Substitutions in a minibinder against an alphaproteobacterial transcriptional regulator

The target is a transcriptional regulator from Alphaproteobacteria.

Target sequence: MENASYGQFCPVSMAAEVIGGRWTVLILREMLCGSTRFNDLRRGVPRMSPSLLSKRLKELEQSGVVQTAPTPSGVLEYRLTAAGEALRPVVMAIGGWGQAWIESQVSLRNLDPSLLMWDMRRHLRPEPLPPRRCMIQFLYPELPQARQAWWLVVDGGAVDLCSQARRDSSLCAICVMGGPQ

Starting binder sequence: MPRPITLRLEPAPAGPRPRNRLRVDVTIWVDGETHRFRVLVPFRSSDSGPPGIVLYDPKGKQILAARGGDFGVDPDDLERELRDDAEVVEVVR

Structure prediction before any mutation:
Amino acid sequence: MENASYGQFCPVSMAAEVIGGRWTVLILREMLCGSTRFNDLRRGVPRMSPSLLSKRLKELEQSGVVQTAPTPSGVLEYRLTAAGEALRPVVMAIGGWGQAWIESQVSLRNLDPSLLMWDMRRHLRPEPLPPRRCMIQFLYPELPQARQAWWLVVDGGAVDLCSQARRDSSLCAICVMGGPQ
Amino acid sequence: MPRPITLRLEPAPAGPRPRNRLRVDVTIWVDGETHRFRVLVPFRSSDSGPPGIVLYDPKGKQILAARGGDFGVDPDDLERELRDDAEVVEVVR
Repeated sequence: MENASYGQFCPVSMAAEVIGGRWTVLILREMLCGSTRFNDLRRGVPRMSPSLLSKRLKELEQSGVVQTAPTPSGVLEYRLTAAGEALRPVVMAIGGWGQAWIESQVSLRNLDPSLLMWDMRRHLRPEPLPPRRCMIQFLYPELPQARQAWWLVVDGGAVDLCSQARRDSSLCAICVMGGPQ
Repeated sequence: MPRPITLRLEPAPAGPRPRNRLRVDVTIWVDGETHRFRVLVPFRSSDSGPPGIVLYDPKGKQILAARGGDFGVDPDDLERELRDDAEVVEVVR
């Protein structure tokens, strides 16, 4: 053991070496919500650079918290191990503490609803909607123009989130054109 | 034959808009019909919590319940928590 200053017999210190890096708890939150694909993880931590996300995922894999596996299509999935899933009550407790004790310093200029919208996509129930394409636009007129418009598109039971900045799916292309069809 | 979707939202109380609420204009487009709503949702403060929204179909079934940054919460539990906080300010045409 090279450095005893972190109390090598202190389980909190040992855990902090794994989950205490910047962004790491937010990555874990997104994975605990069920995201497994790199680009979905990016949407759950939207201010994080892709290179740093890749680095953090590799560190979590080396720590035994995350495992990676290719799907049959060759797309890489990142999944929580049993040790990673055991962090669920810890991340929930962090969120509870933050909700109870931390006042937001976010101004309207700096507010980014992308995480709220990503969570909305995750929780939208398509079953009550008609079996045809539905589009739900969310417009935040108090925000800068680049962050004002967001769409949830429901088609064939699939739900996708589109924004002015994302045009990489056929559903998102329709949203950019400003209407159904 | 598909049914129109109508947001069922609760009227907002009269009074000045709280500084910790975010205005959201919601438009639903189904089969060429458009419905527009203006919703105030709380966003993070010491007493109001993170922003959240609940949407219902015309029969009262939950279409959506979400709160930014929340996780591990059953959407039905979240709906119960949010339903008294969700507000409709007006229907905008």

All structures and binding outcomes here are computed predictions, not laboratory measurements.

(1) If the binder carries valine in place of Pro2, it is predicted to bind about as well as the starting design, which remains the running best. Pro2 lies in a loop and only grazes target Arg132, while valine has no stable contact. This peripheral contact seems to contribute little.

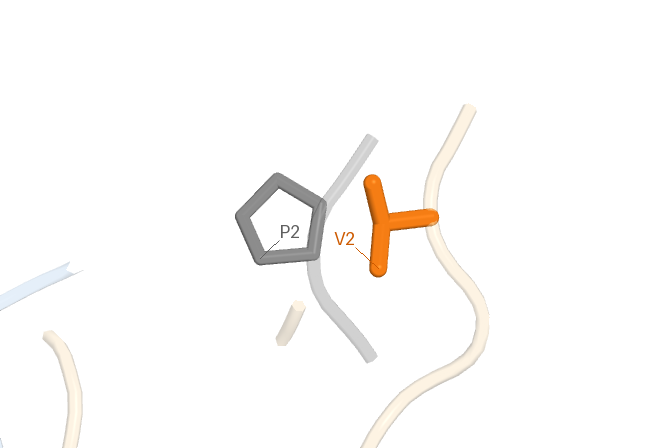
Valine (orange) in place of binder Pro2 (gray), with the old binder overlaid on the new pose and no target residue (blue in other close-ups) near enough to draw. Each close-up shows one of several predicted models, with close polar atoms joined by dashes; the text counts only contacts that most of the models share.

(2) Glutamate in place of Ile28 and glutamine in place of Ile53 are together likely detrimental to binding, relative to the running best. Both isoleucines sit on strands, Ile28 against target Ile136 and Ile53 against target Met120. The mutant cannot be placed reliably on the target, plausibly because charged and polar groups suit these hydrophobic partners poorly.

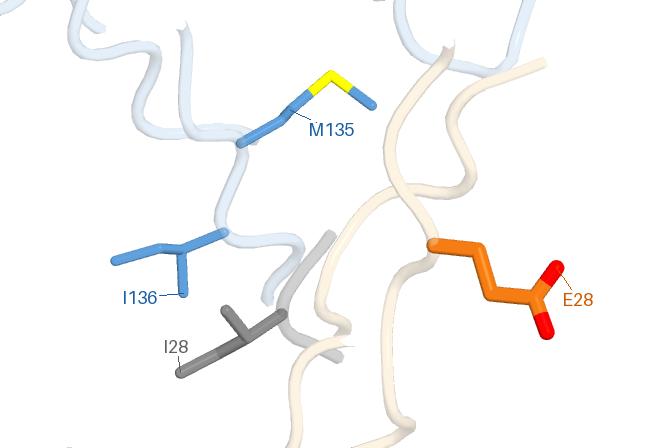
Glutamate in place of binder Ile28, overlaid on the earlier pose, with target Met135 and Ile136.

(3) Lysine in place of Leu64 and glutamine in place of Arg67 are predicted to reduce affinity compared with the running best. Leu64, on strand 5, nestles among target Met120, His123 and Leu124, whereas loop residue Arg67 only brushes target Leu116 and Asp119. No dependable binding mode emerges. Burying a charge at position 64 is the likelier cause, though it is not tested alone.

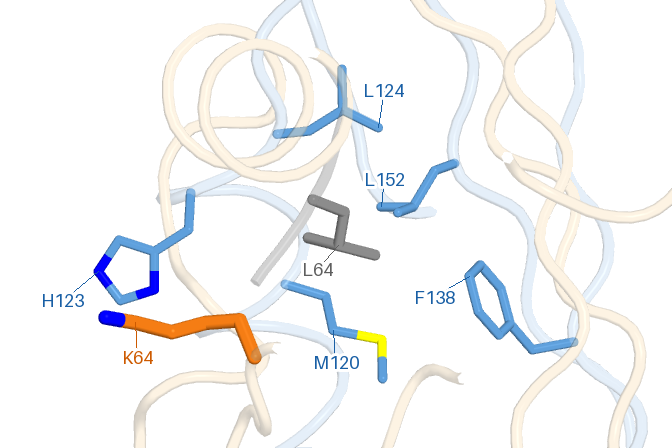
Lysine in place of binder Leu64, overlaid on the earlier pose, near target Met120, His123 and Leu124.

(4) With lysine in place of Ser46 and tryptophan in place of Ile63, the binder is expected to bind about equally well, and the running best stands. Loop position 46 skims the region around target Gln99 with either residue. Ile63, on strand 5, rests against target Leu124 and Leu129 and shares a backbone hydrogen bond with target Arg125; tryptophan merely grazes target Pro128. Binder Trp29 gains contact with target Gly178, but the contacts do not clearly explain why the losses are tolerated.

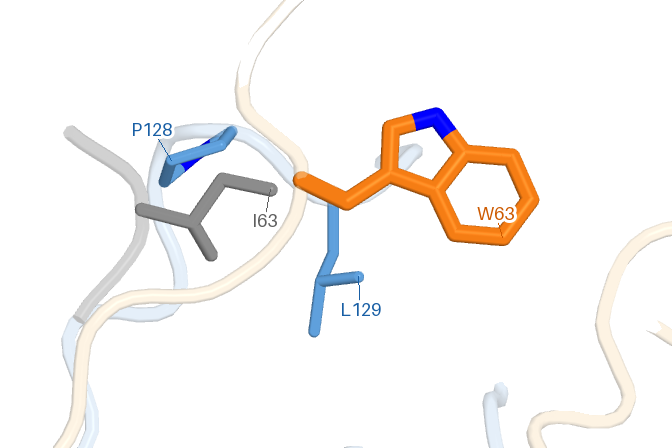
Tryptophan in place of binder Ile63, with the old binder overlaid on the new pose, beside target Pro128 and Leu129.

(5) Serine in place of Arg19, tyrosine in place of Thr27 and isoleucine in place of Ala66 are likely unfavorable for binding. Loop residue Arg19 has no lasting contact, Thr27 on strand 2 pairs its backbone with target Gln137, and Ala66 on strand 5 meets target Met120. The mutant's placement is uncertain. Either larger side chain might crowd the interface, but the effects cannot be separated.

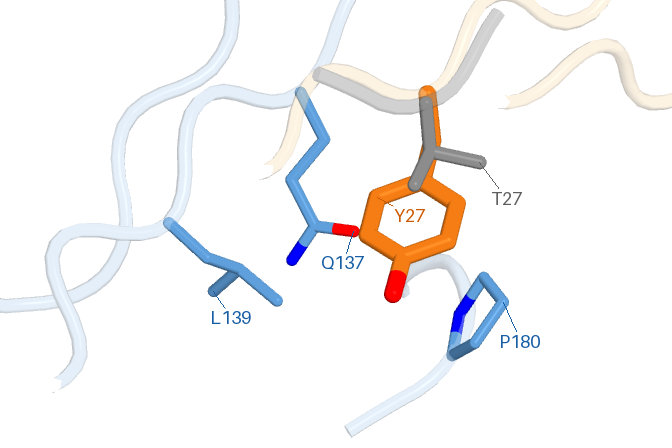
Tyrosine in place of binder Thr27, with target Gln137, Leu139 and Pro180.

(6) Alanine in place of Gly49, lysine in place of Leu64 and glutamate in place of Arg67 are predicted to lower affinity. Loop residue Gly49 lightly contacts target Gln99 beforehand, and the mutant yields no trustworthy complex. As in mutant 3, lysine replaces a leucine seated against target Met120 and Leu124, suggesting a shared cause. Glutamate may also be repelled by target Asp119.

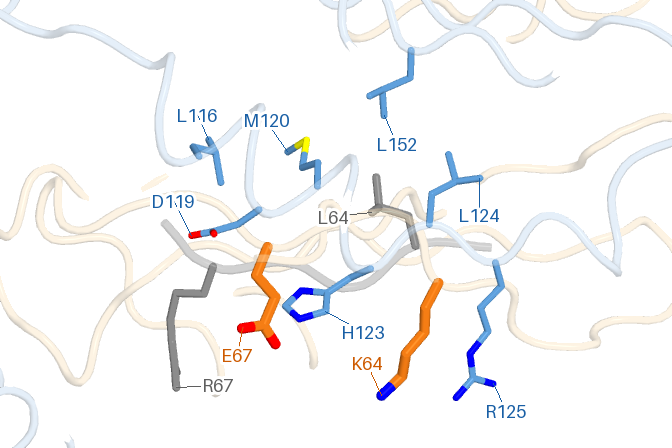
Lysine in place of binder Leu64 and glutamate in place of Arg67, overlaid on the earlier pose, near target Leu116, Asp119, Met120 and Leu124.

(7) If the binder has lysine in place of Arg21, threonine in place of Val30 and histidine in place of Arg44, modelled binding is about the same, and none is retained. Positions 21 and 44 keep their marginal contacts with target Glu142 and Ser104, respectively. Threonine, shaped much like valine, preserves the fit of strand 2 against target Pro130 and Cys134, which may explain the tolerance.

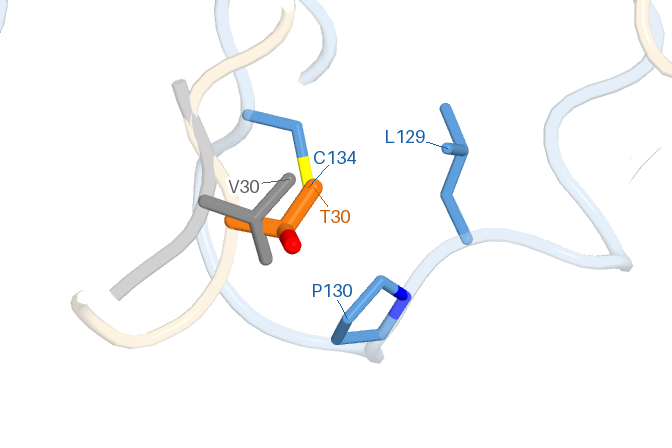
Threonine in place of binder Val30, with target Leu129, Pro130 and Cys134.

(8) Leucine in place of Pro50 is likely beneficial for binding, and this mutant becomes the running best. The loop proline has no persistent contact, while leucine just reaches target Leu111. Added hydrophobic contact or a less constrained loop may help, though so light a touch is only a partial explanation.

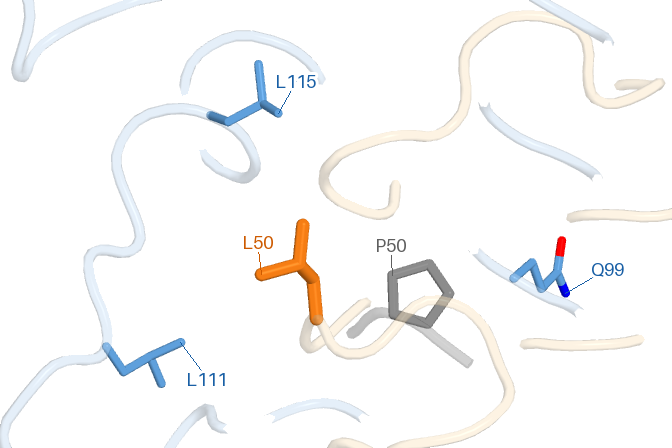
Leucine in place of binder Pro50, with target Gln99, Leu111 and Leu115.

(9) Tyrosine in place of Val24 and alanine in place of Trp29 are predicted to reduce affinity sharply compared with the new running best. On strand 2, Val24 fits against target Phe138 and Tyr140, while Trp29 covers target Met135, Gln137 and Pro180 and hydrogen-bonds to the Met135 backbone. The mutant has no reliable position. Tyrosine may be too large for its site, and alanine removes a broad contact surface.

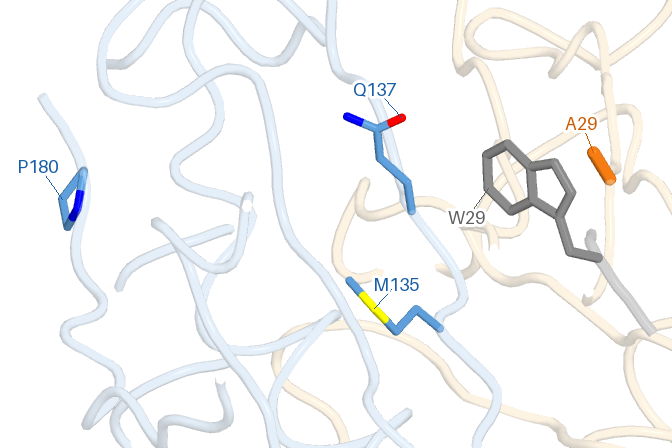
Alanine in place of binder Trp29, with target Met135, Gln137 and Pro180.

(10) Glycine in place of Val24 is likely very detrimental to binding. It removes the side chain lying against target Phe138 and Tyr140, and the complex is no longer modelled with confidence. This single substitution shows that the position matters in itself. Together with mutant 9, it suggests a need for a compact hydrophobic residue that favors a strand conformation.

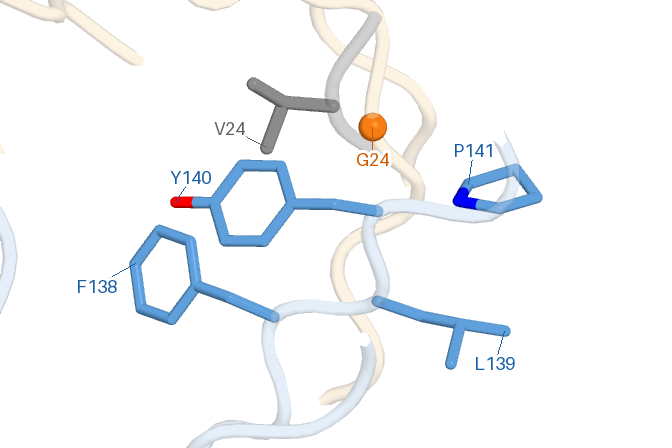
Glycine in place of binder Val24, with target Phe138, Leu139, Tyr140 and Pro141.

(11) Alanine in place of Arg3, with glutamate in place of both Leu55 and Arg67, is predicted to weaken affinity greatly. Loop residue Arg3 has no stable partner, Leu55 on strand 4 grazes target Ile136, and Arg67 brushes target Leu116 and Asp119. No credible binding mode remains, which such faint contacts scarcely explain. Glutamate might disturb hydrophobic packing at position 55 or repel target Asp119 from position 67.

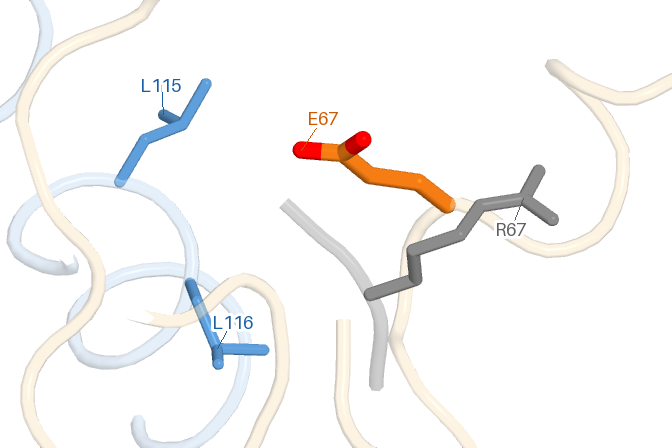
Glutamate in place of binder Arg67, overlaid on the earlier pose, with target Leu115 and Leu116.

(12) With isoleucine in place of Val26 and leucine in place of Gln62, the binder is expected to bind better, and both join Leu50 in the running best. Position 26 on strand 2 still leans on target Phe138, and loop position 62 still skims target Arg125 and Pro128. Elsewhere, binder Leu22 gains contact with target Leu108 and binder Asp74 forms a salt bridge with target Arg125, while binder Ile53 leaves target Phe138. Isoleucine may fill the space beside that ring better, but neither substitution is isolated.

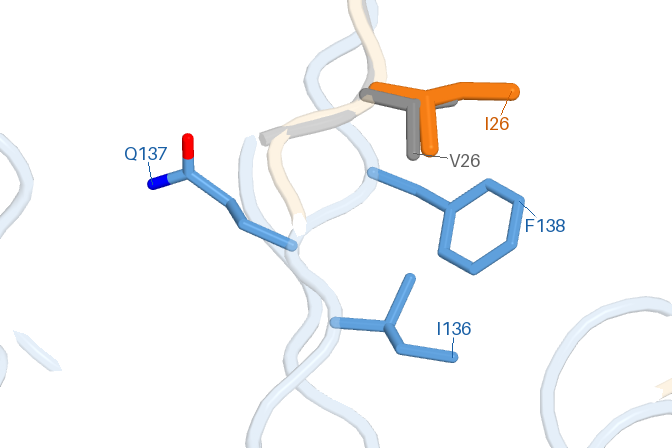
Isoleucine in place of binder Val26, with target Ile136, Gln137 and Phe138.

(13) Proline in place of Ser45, aspartate in place of Ser48 and isoleucine in place of Leu55 are likely harmful to binding, relative to the running best. Loop residue Ser45 shares a backbone hydrogen bond with target Ser104, while binder Ser48 and Leu55 lightly touch target Gln99 and Ile136, respectively. All these contacts vanish, although binder Val24 regains target Phe138. The lost hydrogen bond is a plausible contributor.

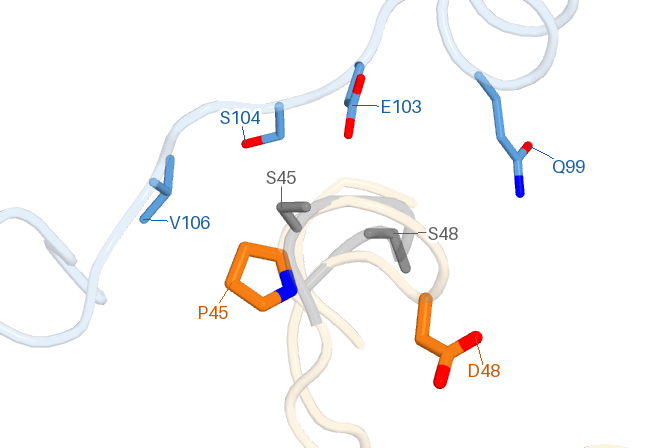
Proline in place of binder Ser45 and aspartate in place of Ser48, with target Gln99, Glu103, Ser104 and Val106.

(14) Arginine in place of Ser45 is predicted to reduce affinity. The backbone bond to target Ser104 again disappears, and binder Leu22 loses target Leu108 as binder Val24 regains target Phe138. Since both proline and arginine accompany loss of this bond, serine probably permits a loop shape that brings the two backbones together.

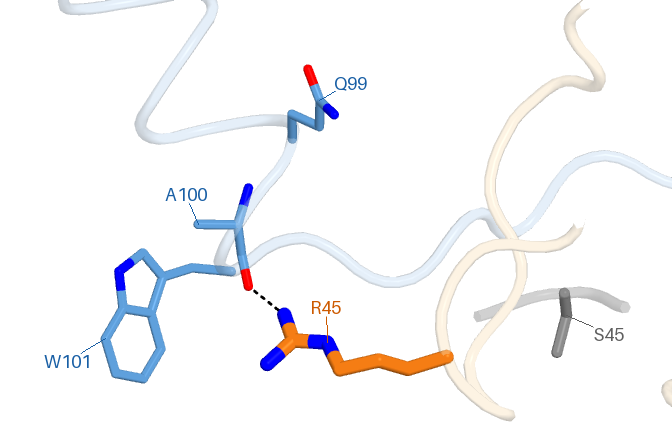
Arginine in place of binder Ser45, with the old binder overlaid on the new pose, beside target Gln99, Ala100 and Trp101.

(15) If the binder has glutamine in place of both Ile26 and Leu64, and threonine in place of Val30, it is predicted to bind far worse. The binder shifts: position 26 leaves target Phe138, position 30 leaves target Pro130 and Cys134, and binder Arg23 loses its hydrogen bond to target Glu142. Gln64 still touches target Met120 and bonds to the backbone of target Met120 and Arg122, but these and other new contacts do not compensate. Threonine is tolerated in mutant 7, so the polar glutamines at hydrophobic sites are the stronger suspects.

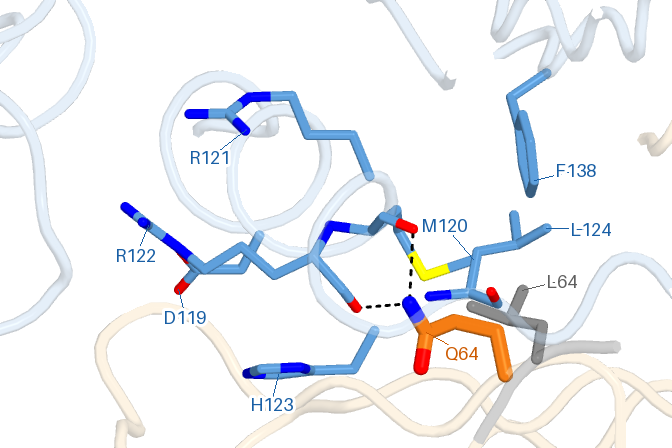
Glutamine in place of binder Leu64, near target Met120, Arg122, His123 and Leu124.

(16) Glutamine in place of Ala66, serine in place of Phe71 and phenylalanine in place of Gly72 are likely highly beneficial for binding, and all enter the running best. Previously, loop residue Phe71 lies against target Arg29, Cys33, Val91 and Met92, and Gly72 only grazes target Cys33. Phe72 now takes over that patch and adds target Leu32. Ser71 stays against target Arg29 and hydrogen-bonds to target Asp119, with a backbone hydrogen bond to target His123. Gln66 rests on target Asp119 and Met120 and also bonds to His123. Binder Val73 gains contact with that histidine, while binder Asp74 loses its salt bridge. Moving the ring along the loop appears to preserve a hydrophobic anchor while making room for hydrogen bonds, though credit belongs to the set.

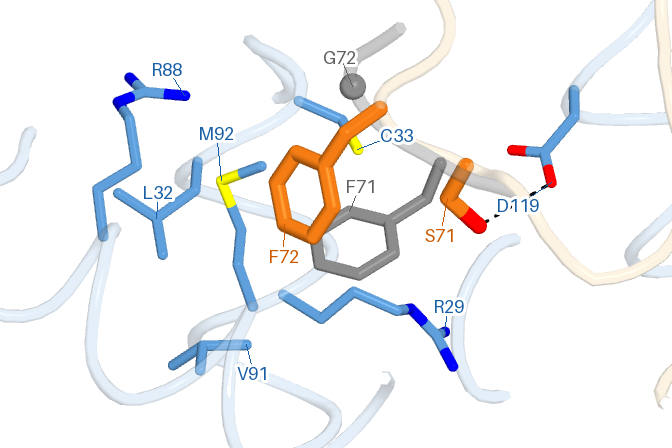
Serine in place of binder Phe71 and phenylalanine in place of Gly72, near target Arg29, Leu32, Cys33, Val91, Met92 and Asp119.

(17) Phenylalanine in place of Gly68 and alanine in place of Val73 are predicted to lower affinity compared with the running best. Gly68 only brushes target Leu116, whereas phenylalanine settles against target Leu111 and Leu116. However, alanine retains little of valine's contact with target His123, binder Leu50 loses target Leu116, and binder Ser71 loses target Arg29. The new contacts in this loop may come at the expense of more useful ones.

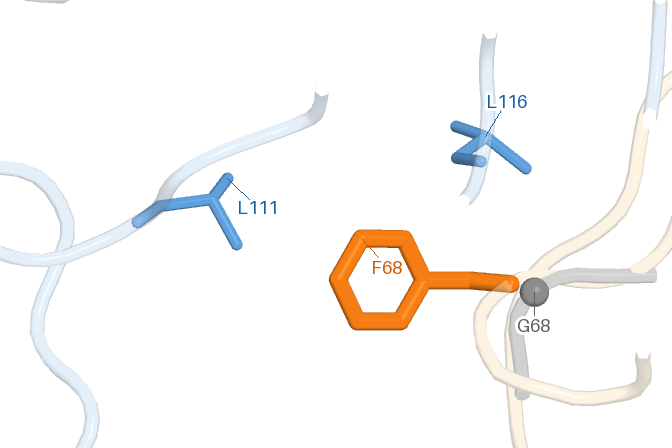
Phenylalanine in place of binder Gly68, with target Leu111 and Leu116.

(18) With lysine in place of Arg23, the binder is expected to bind worse. This strand 2 position keeps its contact with target Pro141 and its backbone hydrogen bond to target Glu142, and adds packing against the latter, so local contacts do not explain the decline. Farther away, binder Pro51 gains target Leu116, but binder Asp31, Ser71 and Val73 lose packing against target Pro130, Arg29 and His123, respectively.

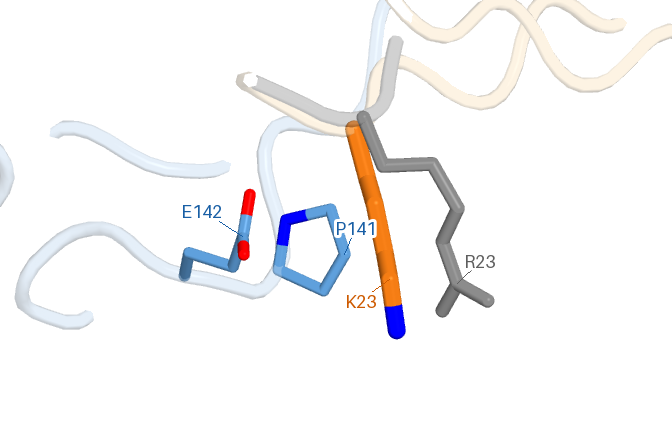
Lysine in place of binder Arg23, with target Pro141 and Glu142.

The best design overall is mutant 16, which is predicted to bind far better than the starting design. It carries Leu50 from mutant 8, Ile26 and Leu62 from mutant 12, and its own Gln66, Ser71 and Phe72.

Final binder sequence: MPRPITLRLEPAPAGPRPRNRLRVDITIWVDGETHRFRVLVPFRSSDSGLPGIVLYDPKGKLILAQRGGDSFVDPDDLERELRDDAEVVEVVR

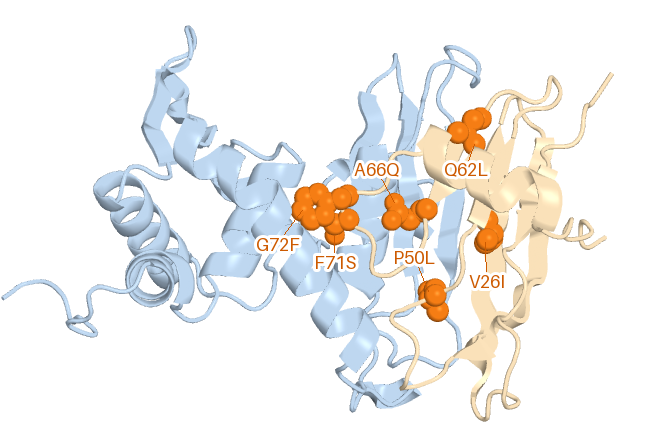
The final complex, with the target pale blue, the binder pale orange and the side chains that differ from the start as orange spheres.

The predictions favor a binder whose strand 2 pairs its backbone with target Met135, Gln137 and Leu139. Along that strand, they favor aliphatic side chains at binder positions 22, 24, 26 and 28, facing target Leu108, Tyr140, Phe138 and Ile136, respectively; the evidence is most direct for Val24. Hydrophobic binder residues Ile53 and Leu64 cover target Met120, and Leu50, beneficial alone, finally rests against target Leu116.

They also favor an aromatic ring at binder position 72, against target Leu32, Cys33, Val91 and Met92, combined with hydrogen-bonding residues at 66 and 71 for target Asp119 and His123. Binder Ser45 and Arg23 are best kept, while binder Asp31 and Asp76 supply salt bridges to target Arg132 and Arg125. The predictions disfavor charged residues or glutamine at the central hydrophobic positions, removal of the side chain at position 24, and added bulk that costs existing contacts, although much of this evidence comes from combined substitutions.